# Substitutions in a minibinder against a bacterial hydrogenase maturation protease

Target, a bacterial hydrogenase maturation protease: MKTIIIGLGNPILSDDSVGIKVARKIKERVKSQANISIDIIEAYAGGIRLMDELVGYDRAFIVDAMVTKDNTPGAIRSLSFSDLISTRNMVCAHDMNLPTAIEMGRMLGMRLPSEIRIWGIEAADVETFGEELTEDVAKAVPLAVERVMDELRNEGRQL

Starting binder: MTKAERAADNAEHRRVLEKVYKRSEEVLEEIGNDGVKRAPIKAFMRVIEAQLEEIAQEVREDAAQ

A model of the two together, with the target as the first chain:
């Protein structure tokens, strides 16, 4: 089973970098494990380029920032692929959203993951230029890492 | 992003788009005249064409500096 983990976001836009920060932490965590079946990347937008990165994997785990009406910075929400995508970086202005790109890639016969999991982290500030996370969002990073690692260990349970 | 970094990013982006576009052409040939199956692939190819044109415009603007 081949898994790719994607930190999605903007690295210089405050809390919009949280997905990237989570991916970096996971990469540090797994360095000592020599697990060659898990790839970890940073990406800055969804769409056709991100779809292409998923080719050849069985599972894709994506972490991105989100803004909701609940105003609960640092909250971590698990989303399925079939849900409407409400995370900040799943769509770019000049590309199709990732779910649509994946549907098209499958229609073209590309080997794309059958399992796609998305975690959205509620952001407080996505407008300030800077690499730092706000306090509540920064505290969510280790929690999100644990959520993703737990799901990574959950292989082979769905037959 | 520097001019060199943007050029490298554009080259990689173009490479991916051209790969997917070529695969789309191959699939259209394989399925033949089934208009229902062809329509979404053609719409996808138009999205790819638009993105390729945007890259080409950025390259022209960089070259004009």
């Amino acid at each position: 089973m081949k898994t790719i983990i994607i930190g999605l976001g903007n690295p210089i836009l405050s809390d919009d970098s949280v997905g990237i920060k989570v991916a970096r932490k996971i990469k540090e965590r797994v360095k000592s494990q020599a697990n060659i079946s898990i790839d970890i990347i940073e990406a800055y937008a969804g769409g056709i380029r991100l779809m292409d990165e998923l080719v050849g994997y069985d599972r894709a785990f994506i972490v991105d920032a989100m803004v909701t009406k609940d105003n609960t910075p640092g909250a971590i929400r698990s989303l399925s692929f079939s849900d409407l995508i409400s995370t900040r970086n799943m769509v770019c202005a000049h590309d199709m959203n990732l779910p649509t790109a994946i549907e098209m890639g499958r229609m073209l016969g590309m080997r794309l993951p059958s399992e796609i999991r998305i975690w959205g982290i509620e952001a407080a500030d996505v407008e300030t230029f800077g690499e730092e996370l706000t306090e509540d969002v920064a505290k969510a990073v280790p929690l999100a890492v644990e959520r993703v690692m737990d799901e990574l260990r959950n292989e082979g349970r769905q037959l | 992003m520097t001019k060199a970094e943007r050029a490298a990013d554009n080259a990689e982006h173009r490479r991916v788009l051209e790969k997917v576009y070529k695969r789309s052409e191959e699939v259209l040939e394989e399925i033949g005249n089934d208009g229902v199956k062809r329509a979404p692939i053609k719409a996808f190819m138009r999205v790819i064409e638009a993105q390729l044109e945007e890259i080409a415009q950025e390259v022209r603007e960089d070259a004009a500096q």

All structures and binding effects described here were predicted computationally, not measured.

1. Asp9 to Gly, in the binder's first helix, was predicted to be damaging. Asp9 had formed a salt bridge with target Arg49, which glycine hardly reached. Packing shifted elsewhere, and binder Gln51 lost its hydrogen bond to target Asp95. The missing charge pair may have contributed, as may glycine's tendency to loosen a helix. The starting design remained the running best.

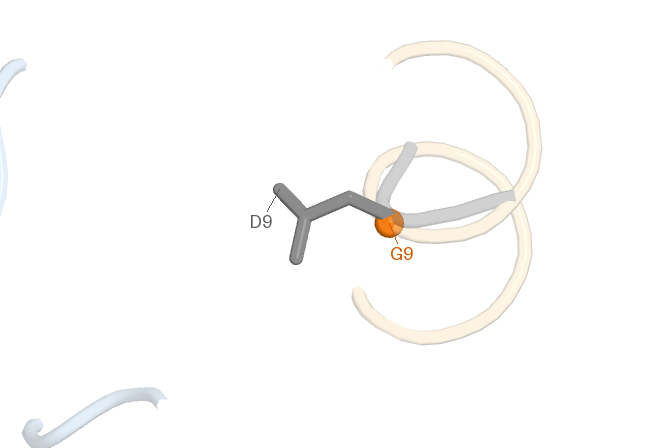
Asp9 to Gly, with the old binder laid onto the new pose, the old side chain gray and the new residue orange; target residues, blue in close-ups, are too distant to be drawn here. The close-ups each come from a single predicted structure, whose polar contacts are dashed; the text goes by what most predictions agree on, which may be fewer bonds.

2. Val20 to Phe, also in the first helix, was predicted to be advantageous. Valine had touched only Met110 of the target. The ring kept that contact and also reached Ile48, Met51 and Asp52 on a target helix, probably filling a largely hydrophobic space that valine was too small to span. This variant became the running best, and Phe20 was carried forward.

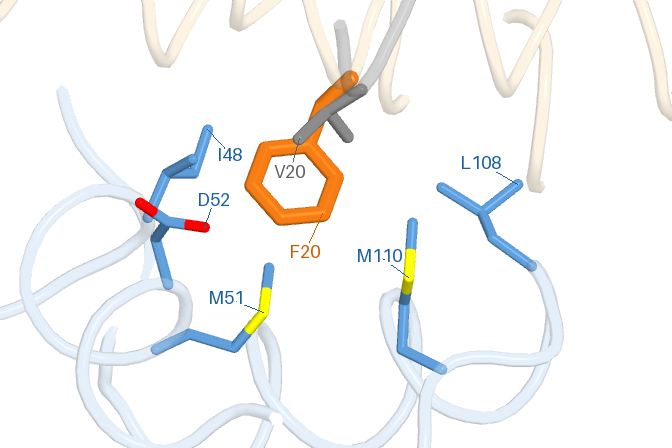
Val20 to Phe, with target Ile48, Met51, Asp52, Leu108 and Met110.

3. Pro40 to Trp and Gln51 to Tyr, both in the binder's second helix, were together predicted to be damaging. Trp40 added target Met104 to proline's contact with Met107. Tyr51 replaced glutamine's hydrogen bond to target Asp95 with bonds to the backbone of Asp95 and Met96, and lay against both residues and His94. Binder His13 also engaged this target loop. The added contacts did not explain the result, and neither substitution was kept.

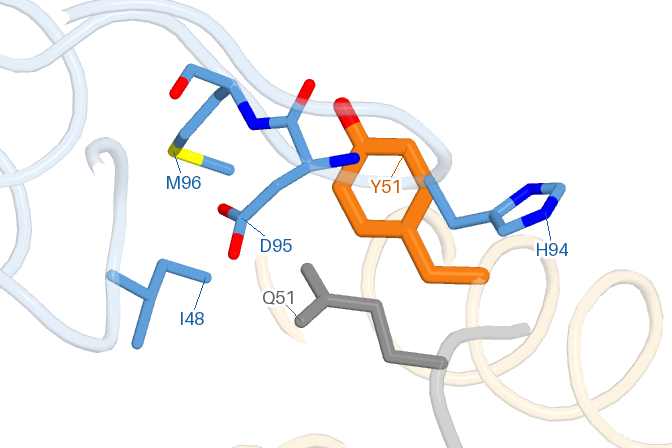
Gln51 to Tyr, with target Ile48, His94, Asp95 and Met96.

4. Lys19 to Tyr with Phe44 to Gln was predicted to be severely damaging. In the running best, Lys19 formed a salt bridge with target Asp52, while Phe44 sat among target Ile48, Met96, Met104 and Leu108. The variant could not be placed reliably on the target, so its contacts were unknown. Removing the charge pair, making a hydrophobic position polar, or both could have been responsible.

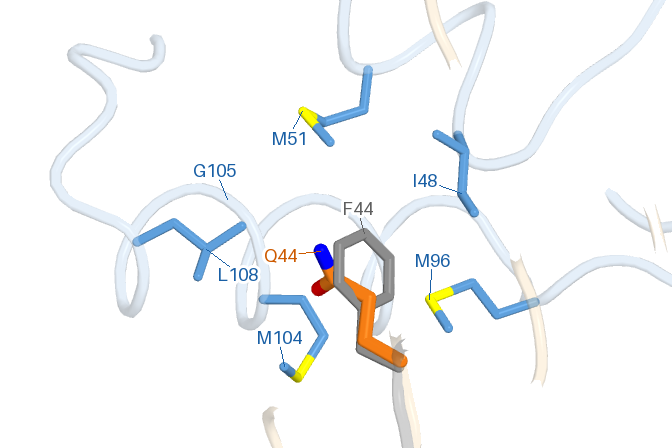
Phe44 to Gln, with the variant laid onto the earlier pose beside target Ile48, Met96, Met104 and Leu108.

5. For Val16 to Asn combined with Val47 to Glu, the predicted effect was very damaging, and no dependable binding arrangement emerged. Val16 had rested against target Arg49 and Asp52, and Val47 against target Met96. Polar and charged groups are costly to withdraw from water, which might have mattered at either site, but the pair did not separate the two effects.

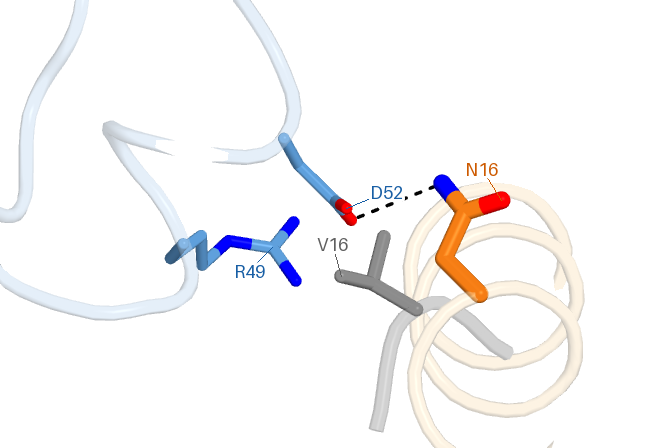
Val16 to Asn, with target Arg49 and Asp52.

6. Phe44 to Tyr was predicted to be tolerated. The ring kept target Met104 but exchanged Ile48, Met96 and Leu108 for Glu103 and Met107, forming a hydrogen bond to Glu103. The binder's first helix gained some packing, while its Gln51 lost the hydrogen bond to target Asp95. Gains and losses appeared to balance, and the running best kept phenylalanine.

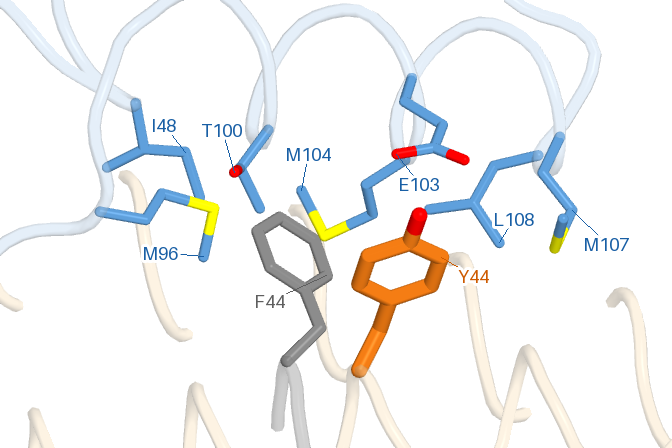
Phe44 to Tyr, with target Ile48, Met96, Glu103, Met104, Met107 and Leu108.

7. Arg23 to Phe, in the first helix, came out as damaging in the prediction. Arginine had lain against target Leu108 and Met110 and donated a hydrogen bond to the Leu108 backbone. Phenylalanine retained only the Met110 contact, and binder Gln51 also lost its hold on target Asp95. The site seemed to suit a long, flexible side chain with a polar tip better than a ring.

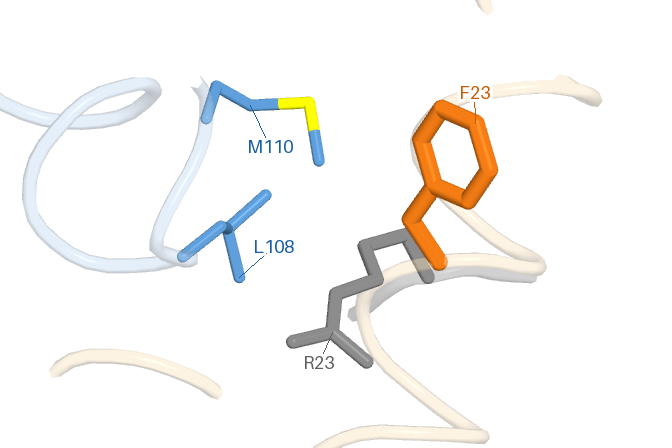
Arg23 to Phe, with target Leu108 and Met110.

8. Changing binder Gln51 to Met left predicted binding about the same. Methionine could not keep the hydrogen bond to target Asp95, but it still touched that residue and added target Ile48 and His94. Binder Ile41 also gained a contact with target Met107. Extra packing plausibly made up for the polar bond, and the running best was unchanged.

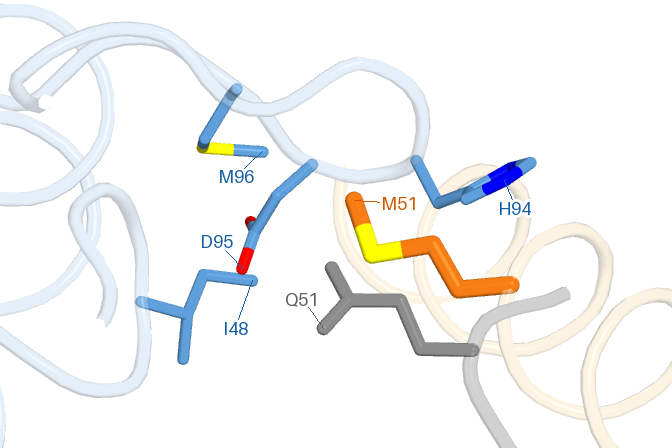
Binder Gln51 to Met, with target Ile48, His94, Asp95 and Met96.

9. Lys19 to Glu together with Phe44 to Leu was predicted to be strongly damaging. Glu19 put a negative charge near target Asp52, where lysine had made a salt bridge. Leu44 still met target Met104 and Leu108 but no longer reached Ile48 or Met96. Among other shifts, binder Gln51 lost its hydrogen bond to target Asp95. Charge repulsion and reduced hydrophobic coverage were both plausible causes, although neither was isolated.

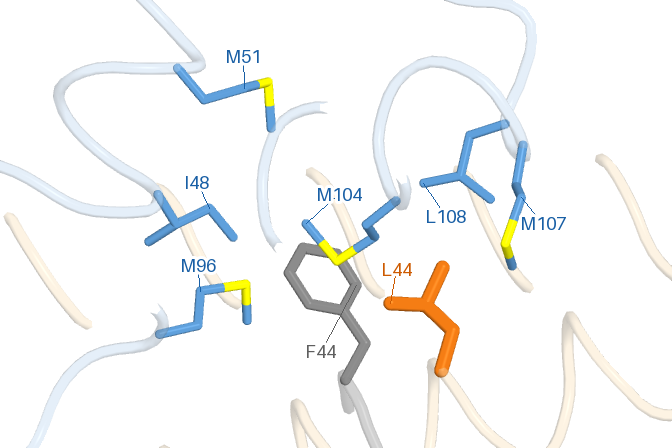
Phe44 to Leu, with target Ile48, Met96, Met104 and Leu108.

10. Gln51 to Tyr, this time alone, was predicted to be tolerated and was not adopted. Tyrosine lay against target His94 and Asp95, bonding to the Asp95 backbone in place of glutamine's hydrogen bond. Binder His13 gained contacts with the same two residues, while binder Val47 lost target Met96. By comparison, the damage in variant 3 probably came from Trp40, alone or in combination with the tyrosine.

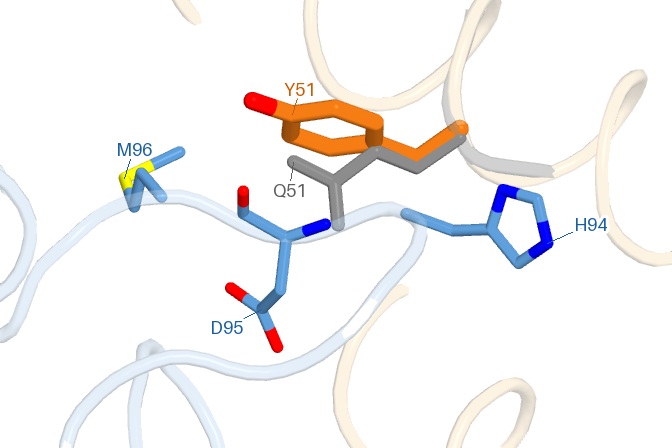
Gln51 to Tyr, with the old binder laid onto the new pose beside target His94, Asp95 and Met96.

11. With Asp9 to Glu, predicted binding was essentially unchanged. The longer acidic side chain formed the same salt bridge with target Arg49, suggesting that this pairing could accommodate a small change in reach. Aspartate stayed in the running best.

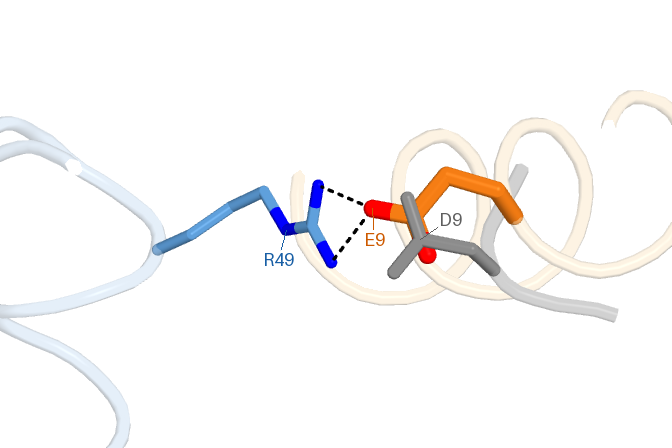
Asp9 to Glu, with target Arg49.

12. Val16 to Asn on its own was predicted to be severely damaging. Asparagine formed a hydrogen bond with target Asp52 but gave up valine's packing against Arg49 and Asp52, and binder Ile41 lost target Leu108. Despite the charged neighbours, a nonpolar fit seemed to be worth more here than a hydrogen bond. This substitution could by itself have accounted for the outcome of variant 5, leaving the effect of Glu47 unknown.

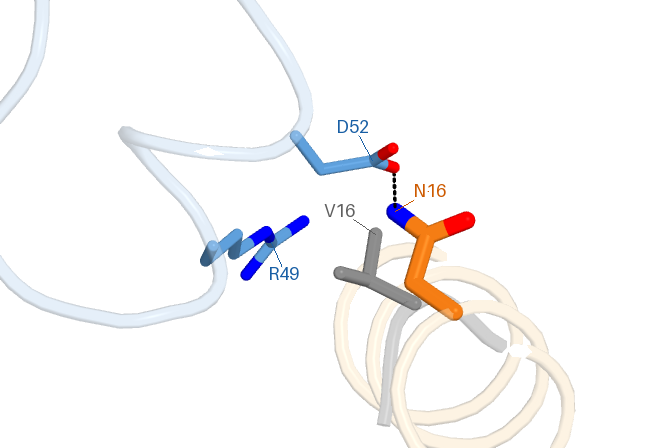
Val16 to Asn, with target Arg49 and Asp52.

13. Asp9 to Arg and Glu54 to Asp were predicted to be tolerated as a pair. Arg9 lost the salt bridge to target Arg49 and only grazed target Tyr44. Asp54 packed against and hydrogen-bonded to target His94, which glutamate had scarcely reached. Among other changes, binder His13 gained a hydrogen bond to target Arg49. The new contacts may have offset the loss, or the bridge may have mattered less than variant 1 suggested. Neither substitution was carried forward.

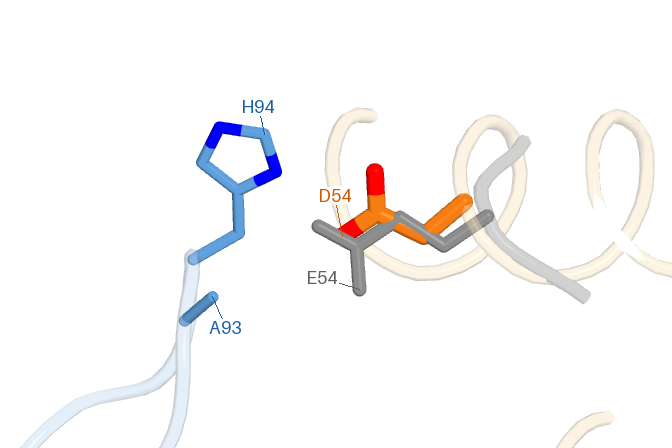
Glu54 to Asp, with target Ala93 and His94.

14. Phe20 to Met had a damaging predicted effect. Methionine preserved the contacts with target Met51, Asp52 and Met110 but lost Ile48. Being hydrophobic was apparently not enough, perhaps because a slender, flexible chain filled the space less completely than the ring.

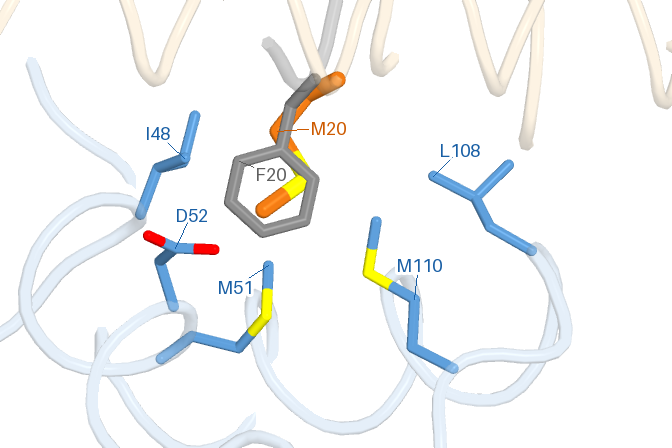
Phe20 to Met, with target Ile48, Met51, Asp52, Leu108 and Met110.

15. His13 to Leu, in the first helix, was predicted to be damaging. Both side chains rested against target Arg49, and the variant even added packing of binder Val16 against target Ile48 and of binder Lys19 against target Asp52. The contacts offered no explanation for the decline, and histidine was retained.

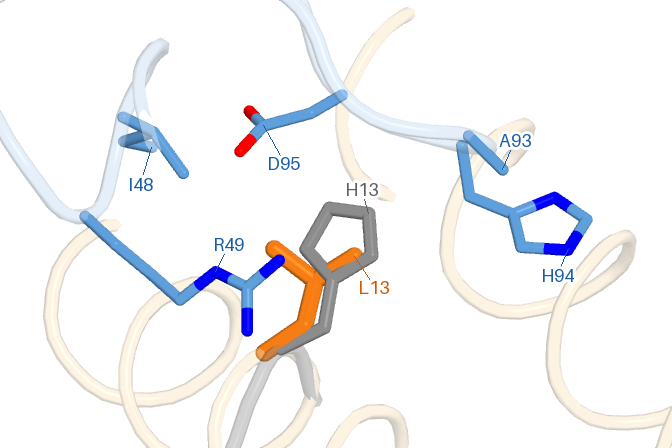
His13 to Leu, with the old binder laid onto the new pose beside target Ile48, Arg49, His94 and Asp95.

16. For Phe20 to Thr, the predicted damage was large. Threonine touched only target Met110, losing Ile48, Met51 and Asp52. It is about the size of the original valine and more polar, so it probably left the hydrophobic space poorly filled. Of the residues tried here, phenylalanine reached furthest across this patch and fared best.

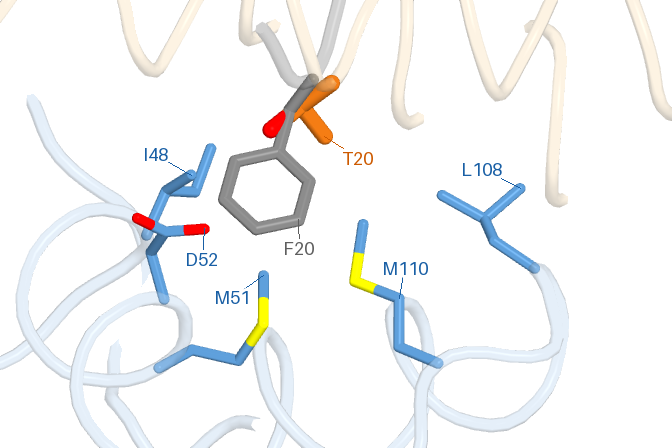
Phe20 to Thr, with target Ile48, Met51, Asp52, Leu108 and Met110.

17. Val16 to Gln with Ser24 to Phe was predicted to be highly damaging, and the modelled complex was too uncertain to interpret. Val16 had packed against target Arg49 and Asp52, whereas Ser24 had only brushed target Leu108. The result was consistent with a polar amide being unsuitable at binder position 16, though crowding by the new ring could not be excluded.

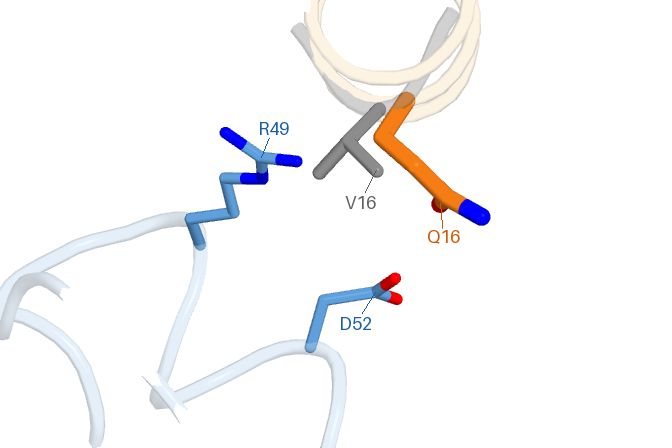
Val16 to Gln, with the variant laid onto the earlier pose beside target Arg49 and Asp52.

18. Glu12 to Asp with Pro40 to Ala was predicted to be advantageous. Asp12 formed a salt bridge with target Arg49, with which glutamate had made only marginal contact. Ala40 kept proline's contact with target Met107 and added Met104, while binder Lys37 and Ile41 also settled against Met107. The added charge pair, a more regular second helix without proline, or both may have helped. The two substitutions were carried forward together in the new running best.

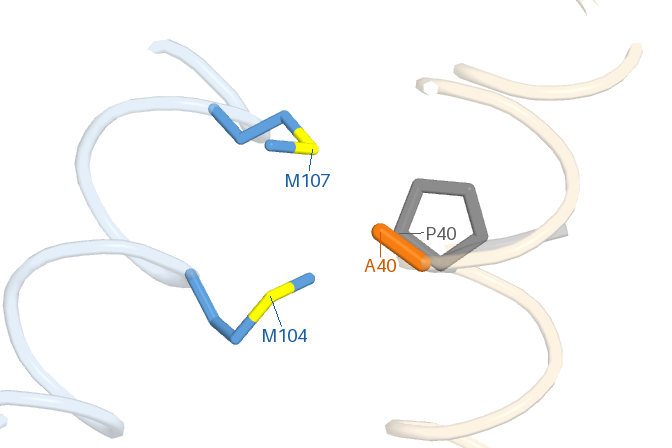
Pro40 to Ala, with target Met104 and Met107.

19. Leu17 to Lys and Arg23 to Lys were jointly predicted to be very damaging, leaving no trustworthy placement on the target. Leu17 had covered target Ile48, and Arg23 had touched target Leu108 and Met110 while bonding to the Leu108 backbone. A charge beside the hydrophobic Ile48 may have been costly, or lysine may have lacked arginine's reach and bonding geometry. Neither substitution was tested alone or kept.

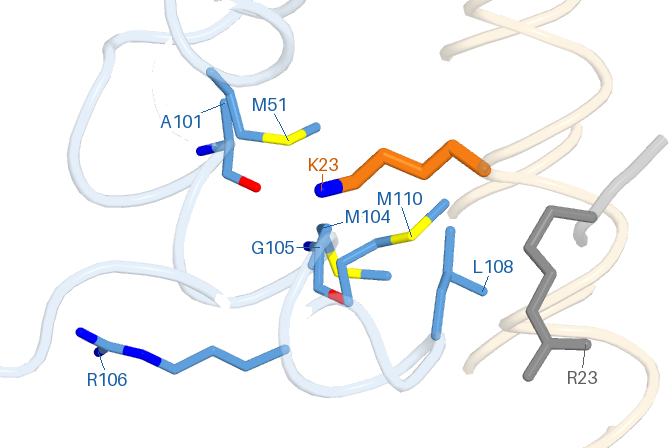
Arg23 to Lys, with the variant laid onto the earlier pose beside target Met51, Met104, Leu108 and Met110.

The best design overall was variant 18, which combined Glu12 to Asp, Val20 to Phe and Pro40 to Ala. It was predicted to be far better than the starting design, and its interface was modelled with confidence.

Final binder: MTKAERAADNADHRRVLEKFYKRSEEVLEEIGNDGVKRAAIKAFMRVIEAQLEEIAQEVREDAAQ

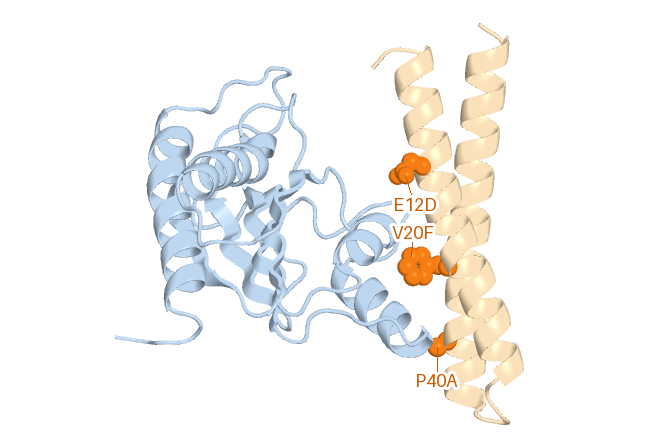
The final complex, with the target pale blue, the binder pale orange and the side chains that differ from the start shown as orange spheres.

The predictions favored a binder that covered the target's hydrophobic surface with aromatic rings from both helices. Phenylalanine was preferred at binder position 20, where it spanned target Ile48, Met51 and Met110. Binder position 44, against target Met104 and its surroundings, accepted phenylalanine or tyrosine. Beside these, the predictions favored nonpolar Val16, His13 next to target Arg49, and Arg23 reaching the backbone of target Leu108. Alanine at binder position 40 and nonpolar residues at 17 and 47 also belonged to the best design, although these positions were changed only in pairs.

Around that core, the favored design matched the target's charges, with acidic binder residues 9 and 12 facing target Arg49 and binder Lys19 facing target Asp52. Binder position 9 accepted either acid, and position 51, beside the target loop at His94 and Asp95, accepted glutamine, methionine or tyrosine. The predictions argued against smaller side chains at binder position 20, polar amides at 16, glycine at 9, leucine at 13 and phenylalanine at 23. Less directly, paired substitutions argued against tryptophan at 40 and against giving up both the positive charge at 19 and the ring at 44.